# Fitting a minibinder to a NIPSNAP family protein

A surface that mixes oily and charged side chains poses two problems at once. A binder must cover the nonpolar groups closely enough to exclude water, yet leave the nearby charges either solvated or paired. The site studied here, on a NIPSNAP family protein from Micrococcales, was such a surface, formed mainly by helices beside a few strand residues.

Target sequence: MITCVVHYTIDPTELDAFEKFAREWIRLVTKHGGTHHGYFLPAEGASDQAEALFSFESLAAYEAYRERFGVDPEFIEADLIRDRSGCVIRYDRTFMRPLMQ

Starting binder, 65 residues: GNEYALAGETEEQKRQRVALVAEMRASREPKEVFLRFAKEHPHLAEHLGRVFYLFAKANGIPLGQ

Predicted starting complex, target first:
Amino acid sequence: MITCVVHYTIDPTELDAFEKFAREWIRLVTKHGGTHHGYFLPAEGASDQAEALFSFESLAAYEAYRERFGVDPEFIEADLIRDRSGCVIRYDRTFMRPLMQ
Amino acid sequence: GNEYALAGETEEQKRQRVALVAEMRASREPKEVFLRFAKEHPHLAEHLGRVFYLFAKANGIPLGQ
Repeated sequence: MITCVVHYTIDPTELDAFEKFAREWIRLVTKHGGTHHGYFLPAEGASDQAEALFSFESLAAYEAYRERFGVDPEFIEADLIRDRSGCVIRYDRTFMRPLMQ
Repeated sequence: GNEYALAGETEEQKRQRVALVAEMRASREPKEVFLRFAKEHPHLAEHLGRVFYLFAKANGIPLGQ
């Protein structure tokens, strides 16, 4: 099991668009064999930081999931929510080994 | 063009690939071009999607998160 941790810097004036983008990505990760642990949005403190966590069985499974981006147009429709709004200013990804319970 | 050609293309697949690549190059919004092609040619969506994926990687177009 490998967990992708995504750290976002978002535009706080585009939070509605970011939420729409995030809801599509939760669905798409699940549709294509991943486990999405959710998006975590600003509440207190920094107004422009968000997090998302999702897991696959392995890095190889994650790579196969990435290749679905050309096959399932819904990935590209979700990307356009982000692209048109500018809600994500920057992001990074770190792949971590989960330690659960 | 033979850019982004996939093995075993039919004549229709080749024709639509060439058209897709040309239109994506001319556009400021290649993701929208791809979606339009996939909707207009649903029987080719997988083929055109593989072409689009190669185009996006070669041109630094971010996909996903």

All structures and effects on binding described here came from computer prediction, not from experiment.

At the start, the binder's second helix lay against target P73, I76 and L80, its third helix reached target V71, and its C-terminal tail ran past target F69 and W25. Each step below made one or two swaps in the binder and was compared with the parent, the best design up to that point.

## Step 1: Y53->N + L63->F

Binder Y53, in the third helix, only grazed target R66. L63, in the tail, rested on target F69 and made a backbone hydrogen bond to R66.

The double variant was expected to be a weaker binder than the parent. N53 hydrogen-bonded to the backbone of target E67 and G70, while F63 touched F69 and I76 but lost the bond to R66. The ring may have been too bulky, although the two swaps could not be judged separately.

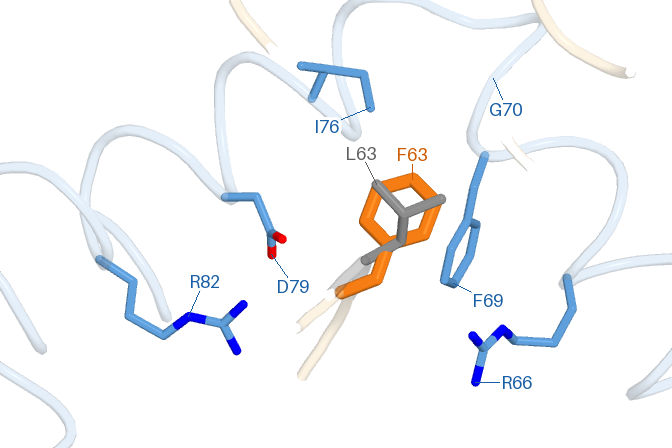
L63->F is shown near target R66, F69 and I76, with the old side chain in gray, the new one in orange and target residues in blue. In every panel, a dashed line is a polar contact in that particular model; the text follows the consensus of the predictions, so the two can differ.

## Step 2: K31->S

In the second helix, binder K31 lay across target I76, D79 and L80. It formed salt bridges with D79 and D83, despite the like charge of R82 nearby.

A weaker binder was predicted. Serine kept only the contact with target L80, probably because it had neither lysine's long nonpolar stem nor its charged tip.

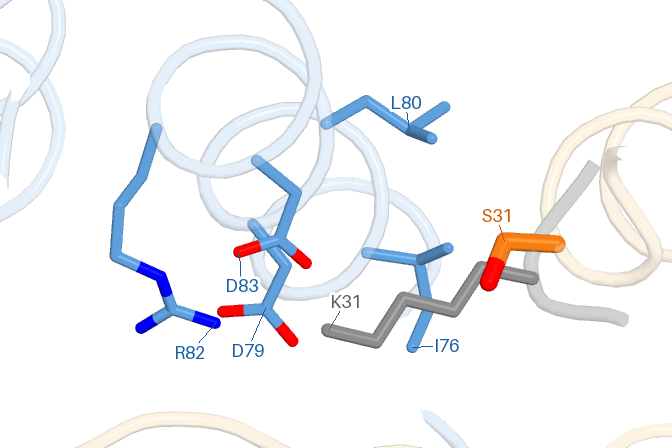
K31->S is shown with target I76, D79, L80, R82 and D83.

## Step 3: K31->R + Q65->E

Binder K31 again began paired with target D79 and D83, while the terminal Q65 leaned on target W25.

This design was expected to be a much weaker binder, and no reliable bound arrangement emerged. Arginine preserved the charge but changed its shape, and glutamate added a charge beside an aromatic ring. Without a trustworthy structure, neither could be blamed.

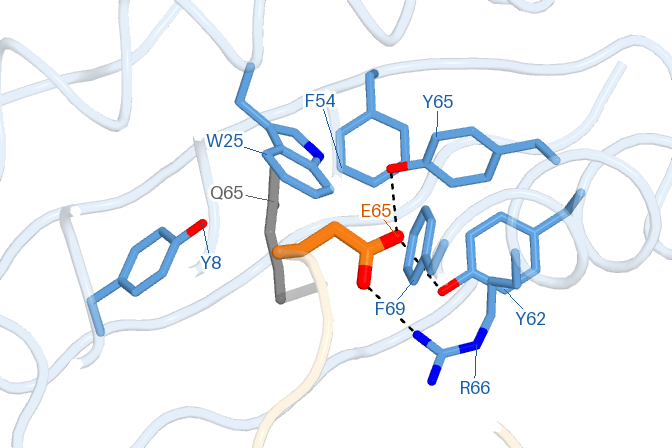
Q65->E is shown among target residues including Y8, W25, R66 and F69.

## Step 4: Y53->K

The tyrosine at binder position 53 had only its glancing contact with target R66 to give up.

With lysine there, the design was expected to be a stronger binder, and it became the parent. K53 formed a salt bridge with target E67, hydrogen-bonded to that residue's backbone and lay against G70. A flexible, positive side chain apparently suited this acidic spot. Elsewhere, binder E46 paired with target R68, though binder L63 lost its bond to R66.

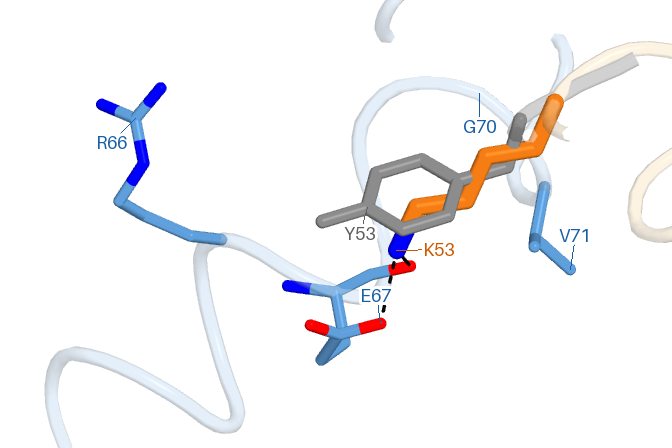
Y53->K is shown beside target R66, E67, G70 and V71.

## Step 5: L63->V

In the new parent, binder L63 sat loosely near target R66, F69, G70, I76 and D79.

The prediction was for a much stronger binder, so V63 was carried forward alongside K53. Valine settled against target F69 and G70. Its shorter, beta-branched side chain may have let the tail lie closer to the target.

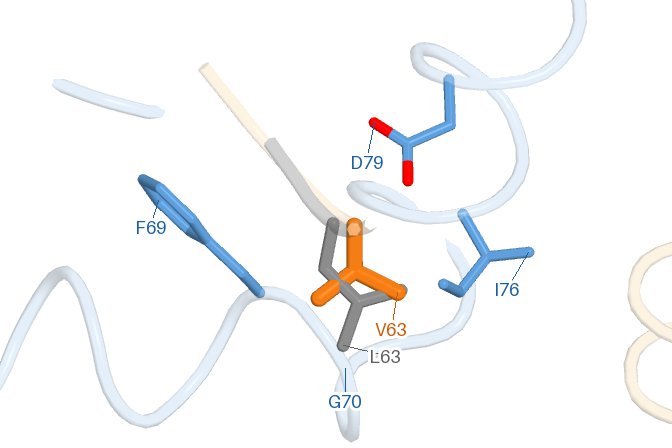
L63->V is shown with target F69, G70, I76 and D79.

## Step 6: G64->S

Binder G64, next along the tail, used its backbone to hydrogen-bond with target D79 and R82.

Serine was expected to make a much weaker binder. It touched target W25 and F69 and added a side-chain bond to D79, but the bond to R82 disappeared and binder V63 left F69. The new contacts seemed to cost the tail its fit.

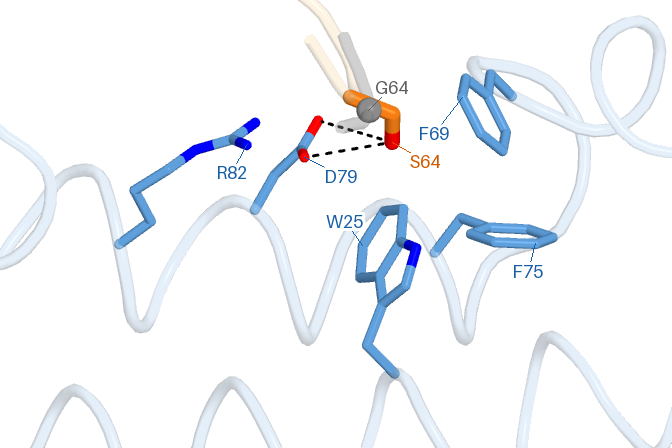
G64->S is shown near target W25, F69, D79 and R82.

## Step 7: A7->P

Binder A7 lay in a loop near the N-terminus and had no lasting contact with the target.

Predicted binding was essentially unchanged, and the parent stayed. Proline also made no steady contact, so any stiffening of this loop apparently mattered little.

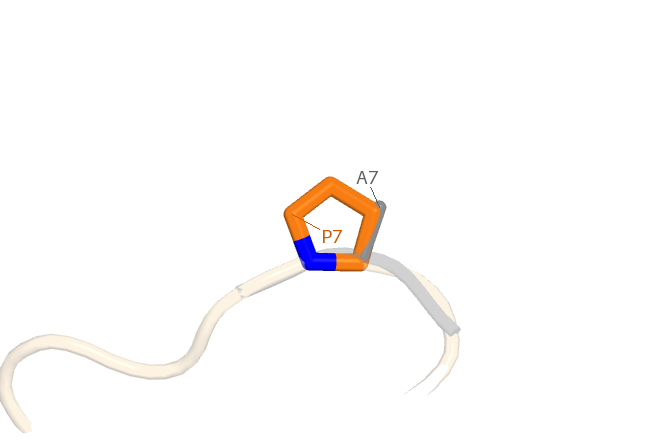
A7->P is shown, with no target residue close enough to draw.

## Step 8: K53->Y

Binder K53 held target E67 through a salt bridge and a hydrogen bond, and also covered G70 and V71.

Restoring tyrosine gave what was expected to be a much weaker binder. The ring merely brushed target R66 and F69, and binder V63 lost its contact with G70. This supported the reading of step 4 and suggested that lysine also helped seat the tail.

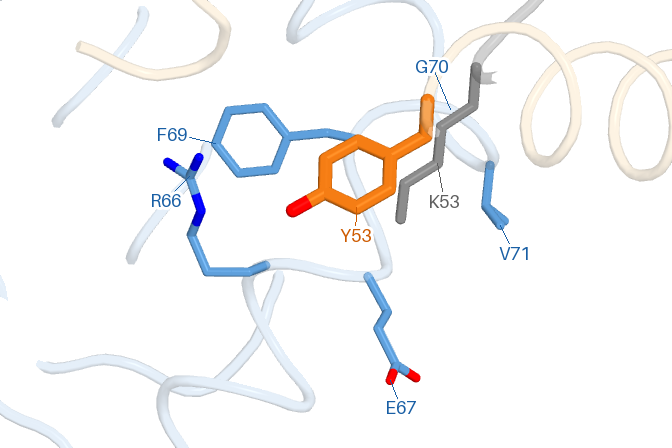
K53->Y is shown with target R66, E67, F69, G70 and V71.

## Step 9: K39->L

From the second helix, binder K39 formed a salt bridge with target E77.

The variant was expected to be a weaker binder. Leucine found no steady partner, and binder R50 came away from target V71. Losing the charge pair was the simplest explanation.

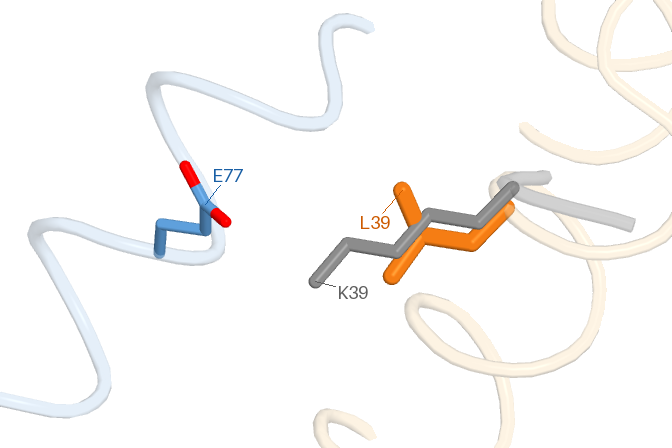
K39->L is shown beside target E77.

## Step 10: G64->Q

The parent's G64 still tied the tail to target D79 and R82 through its backbone.

A much weaker binder was the predicted result. Glutamine reached target W25 and kept the bond to D79, but lost the one to R82. Binder R50 and K53 left target V71, and V63 left G70. Since serine had also disturbed the tail, the position probably needed glycine's small size or backbone freedom.

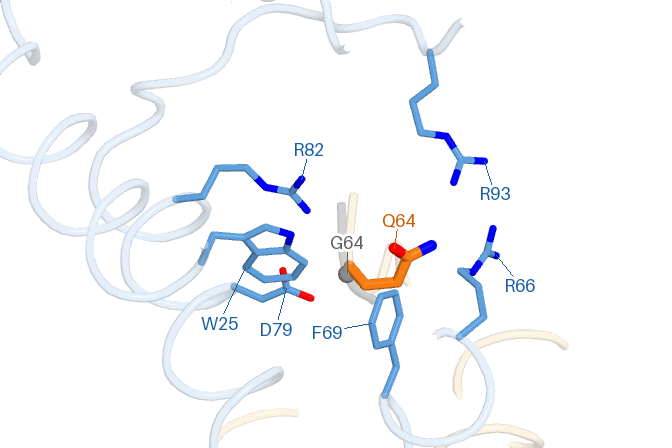
Q replacing G64 is shown among target residues including W25, F69, D79 and R82.

## Step 11: L35->Y

Binder L35, in the second helix, nestled against target P73, I76 and E77.

With tyrosine, the design was expected to be a far weaker binder. The new side chain hydrogen-bonded to target E77 and touched L80, but abandoned P73 and I76. An exposed hydrogen bond, which must compete with water, was probably poor payment for that nonpolar packing.

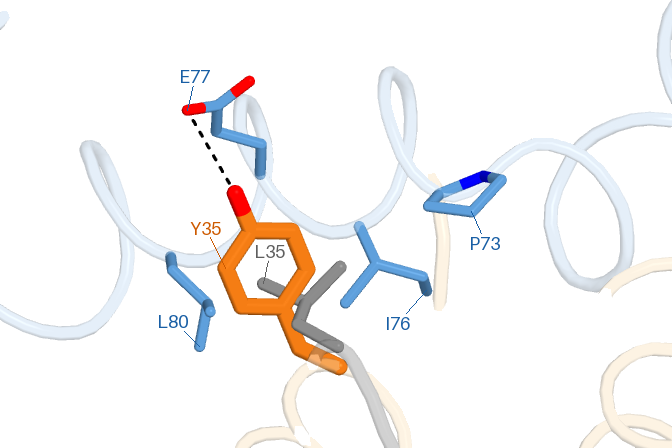
L35->Y is shown with target P73, I76, E77 and L80.

## Step 12: K39->R + F52->V

Binder K39 paired with target E77, and F52, in the third helix, pressed on target I76.

Together the swaps were predicted to give a much weaker binder. Neither new residue held a steady contact, and binder K53 lost its hydrogen bond to the target E67 backbone. Valine was probably too short to reach I76, but arginine also failed to keep the salt bridge, so either could have contributed.

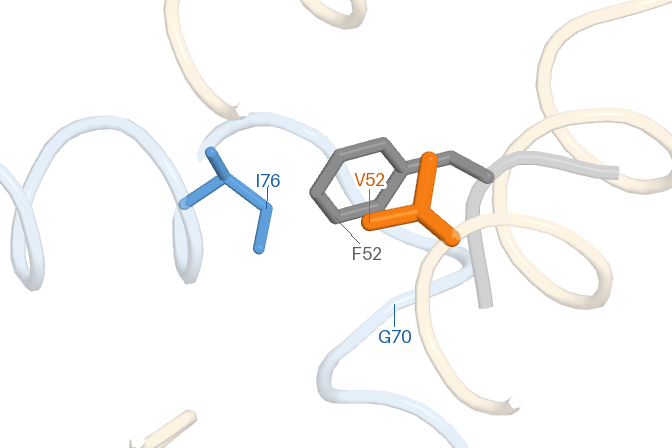
F52->V is shown near target G70 and I76.

## Step 13: Q65->W

In this parent, the binder's terminal Q65 rested on target Y91.

The variant was expected to bind about as well as the parent, and was not kept. Tryptophan spread across target V6, F21, W25, F54, Y91 and R93 and made a backbone bond to R66. These contacts did not explain why so much extra packing brought no gain.

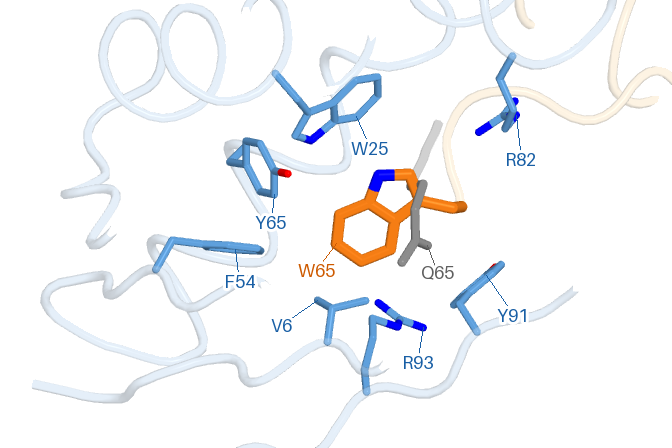
Q65->W is shown among target residues including V6, W25, F54, Y91 and R93.

## Step 14: F34->I + V63->T

Binder F34, in the second helix, covered target P73 and I76, while V63 lay on target F69 and G70.

Expected binding hardly moved, leaving the parent in place. I34 retained only target I76, and binder K53 shifted its hydrogen bonding to the backbone of target R66 and F69. T63 kept both of valine's contacts, plausibly because it has the same branched shape.

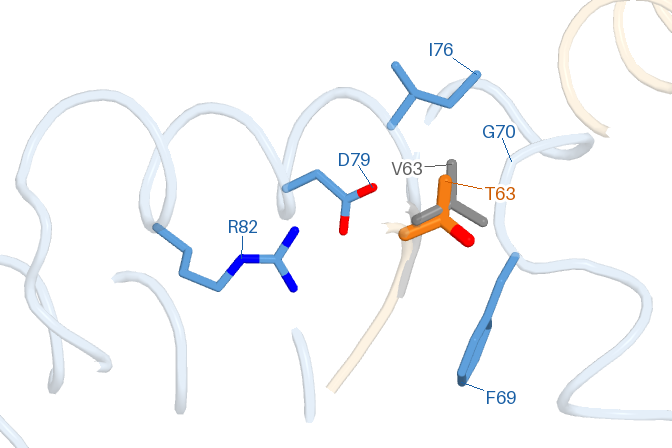
V63->T is shown near target F69, G70 and I76.

## Step 15: F34->L + K39->Y

Before these swaps, binder F34 touched target P73 and I76, and K39 bridged to target E77.

This pair was expected to yield a weaker binder. L34 kept only target I76 and the tyrosine made no steady contact, although binder E29 gained a salt bridge with target R84. The loss of the E77 pairing echoed step 9, but the leucine may have shared responsibility.

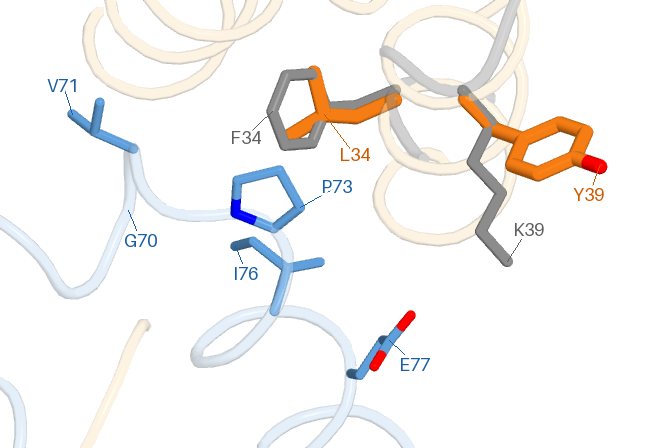
F34->L + K39->Y is shown with target G70, V71, P73, I76 and E77.

## Step 16: A7->P + H43->E

Neither binder A7, in its loop, nor H43, in the third helix, had steady contact with the target.

The combination was expected to be a stronger binder and became the parent. Both new residues stayed clear of the target, yet binder Q65 gained hydrogen bonds to target Y8 and Y39 and a backbone bond to R66. Because proline alone had been neutral, E43 was the likelier cause, alone or together with P7. The contacts did not reveal how it acted.

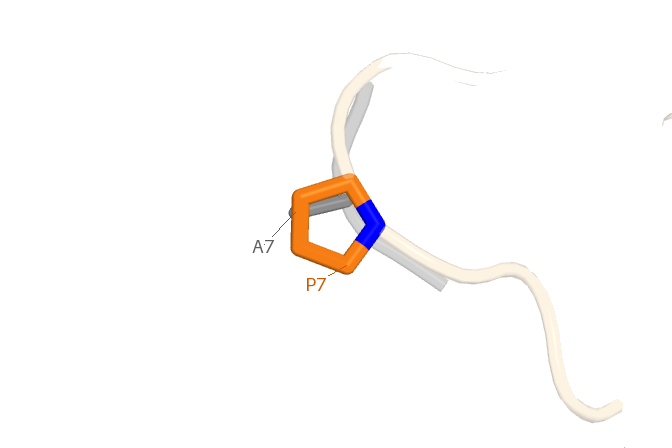
A7->P is shown without target residues, none being near enough to draw.

## The final design

The best design carried A7->P + H43->E + Y53->K + L63->V. Its interface was modelled with confidence, and it was expected to be a much stronger binder than the starting sequence.

Final sequence: GNEYALPGETEEQKRQRVALVAEMRASREPKEVFLRFAKEHPELAEHLGRVFKLFAKANGIPVGQ

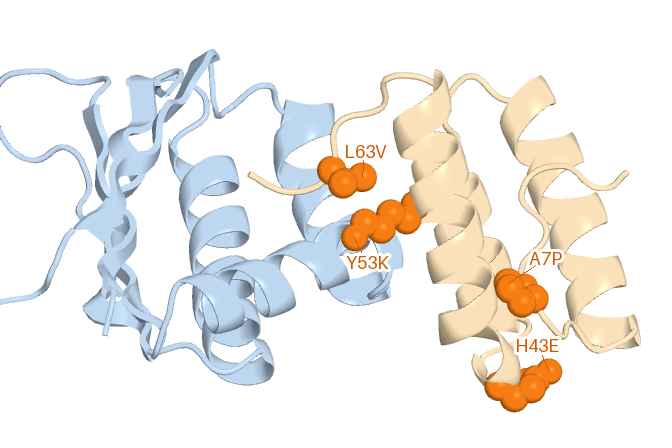
The final complex is shown with the target in pale blue, the binder in pale orange and the side chains changed from the start as orange spheres.

## What this target wanted from a binder

The predictions favored nonpolar cover for target P73 and I76, supplied by binder F34, L35 and F52. Around that patch they favored lysines facing acids: binder K31 at target D79 and D83, K39 at E77, and K53 at E67. The K39 pairing was the least secure, since it was not a steady contact in the final model.

In the binder's tail, the predictions favored a small branched residue at 63 against target F69 and G70, followed by glycine with its backbone bonded to target D79 and R82. Position 65 accepted glutamine or tryptophan, and E43 with P7 appeared to help indirectly.

The swaps to avoid were those that removed the lysines, put tyrosine at binder position 35 or added a side chain at 64. Extra contacts alone were a poor guide, especially when they displaced existing ones.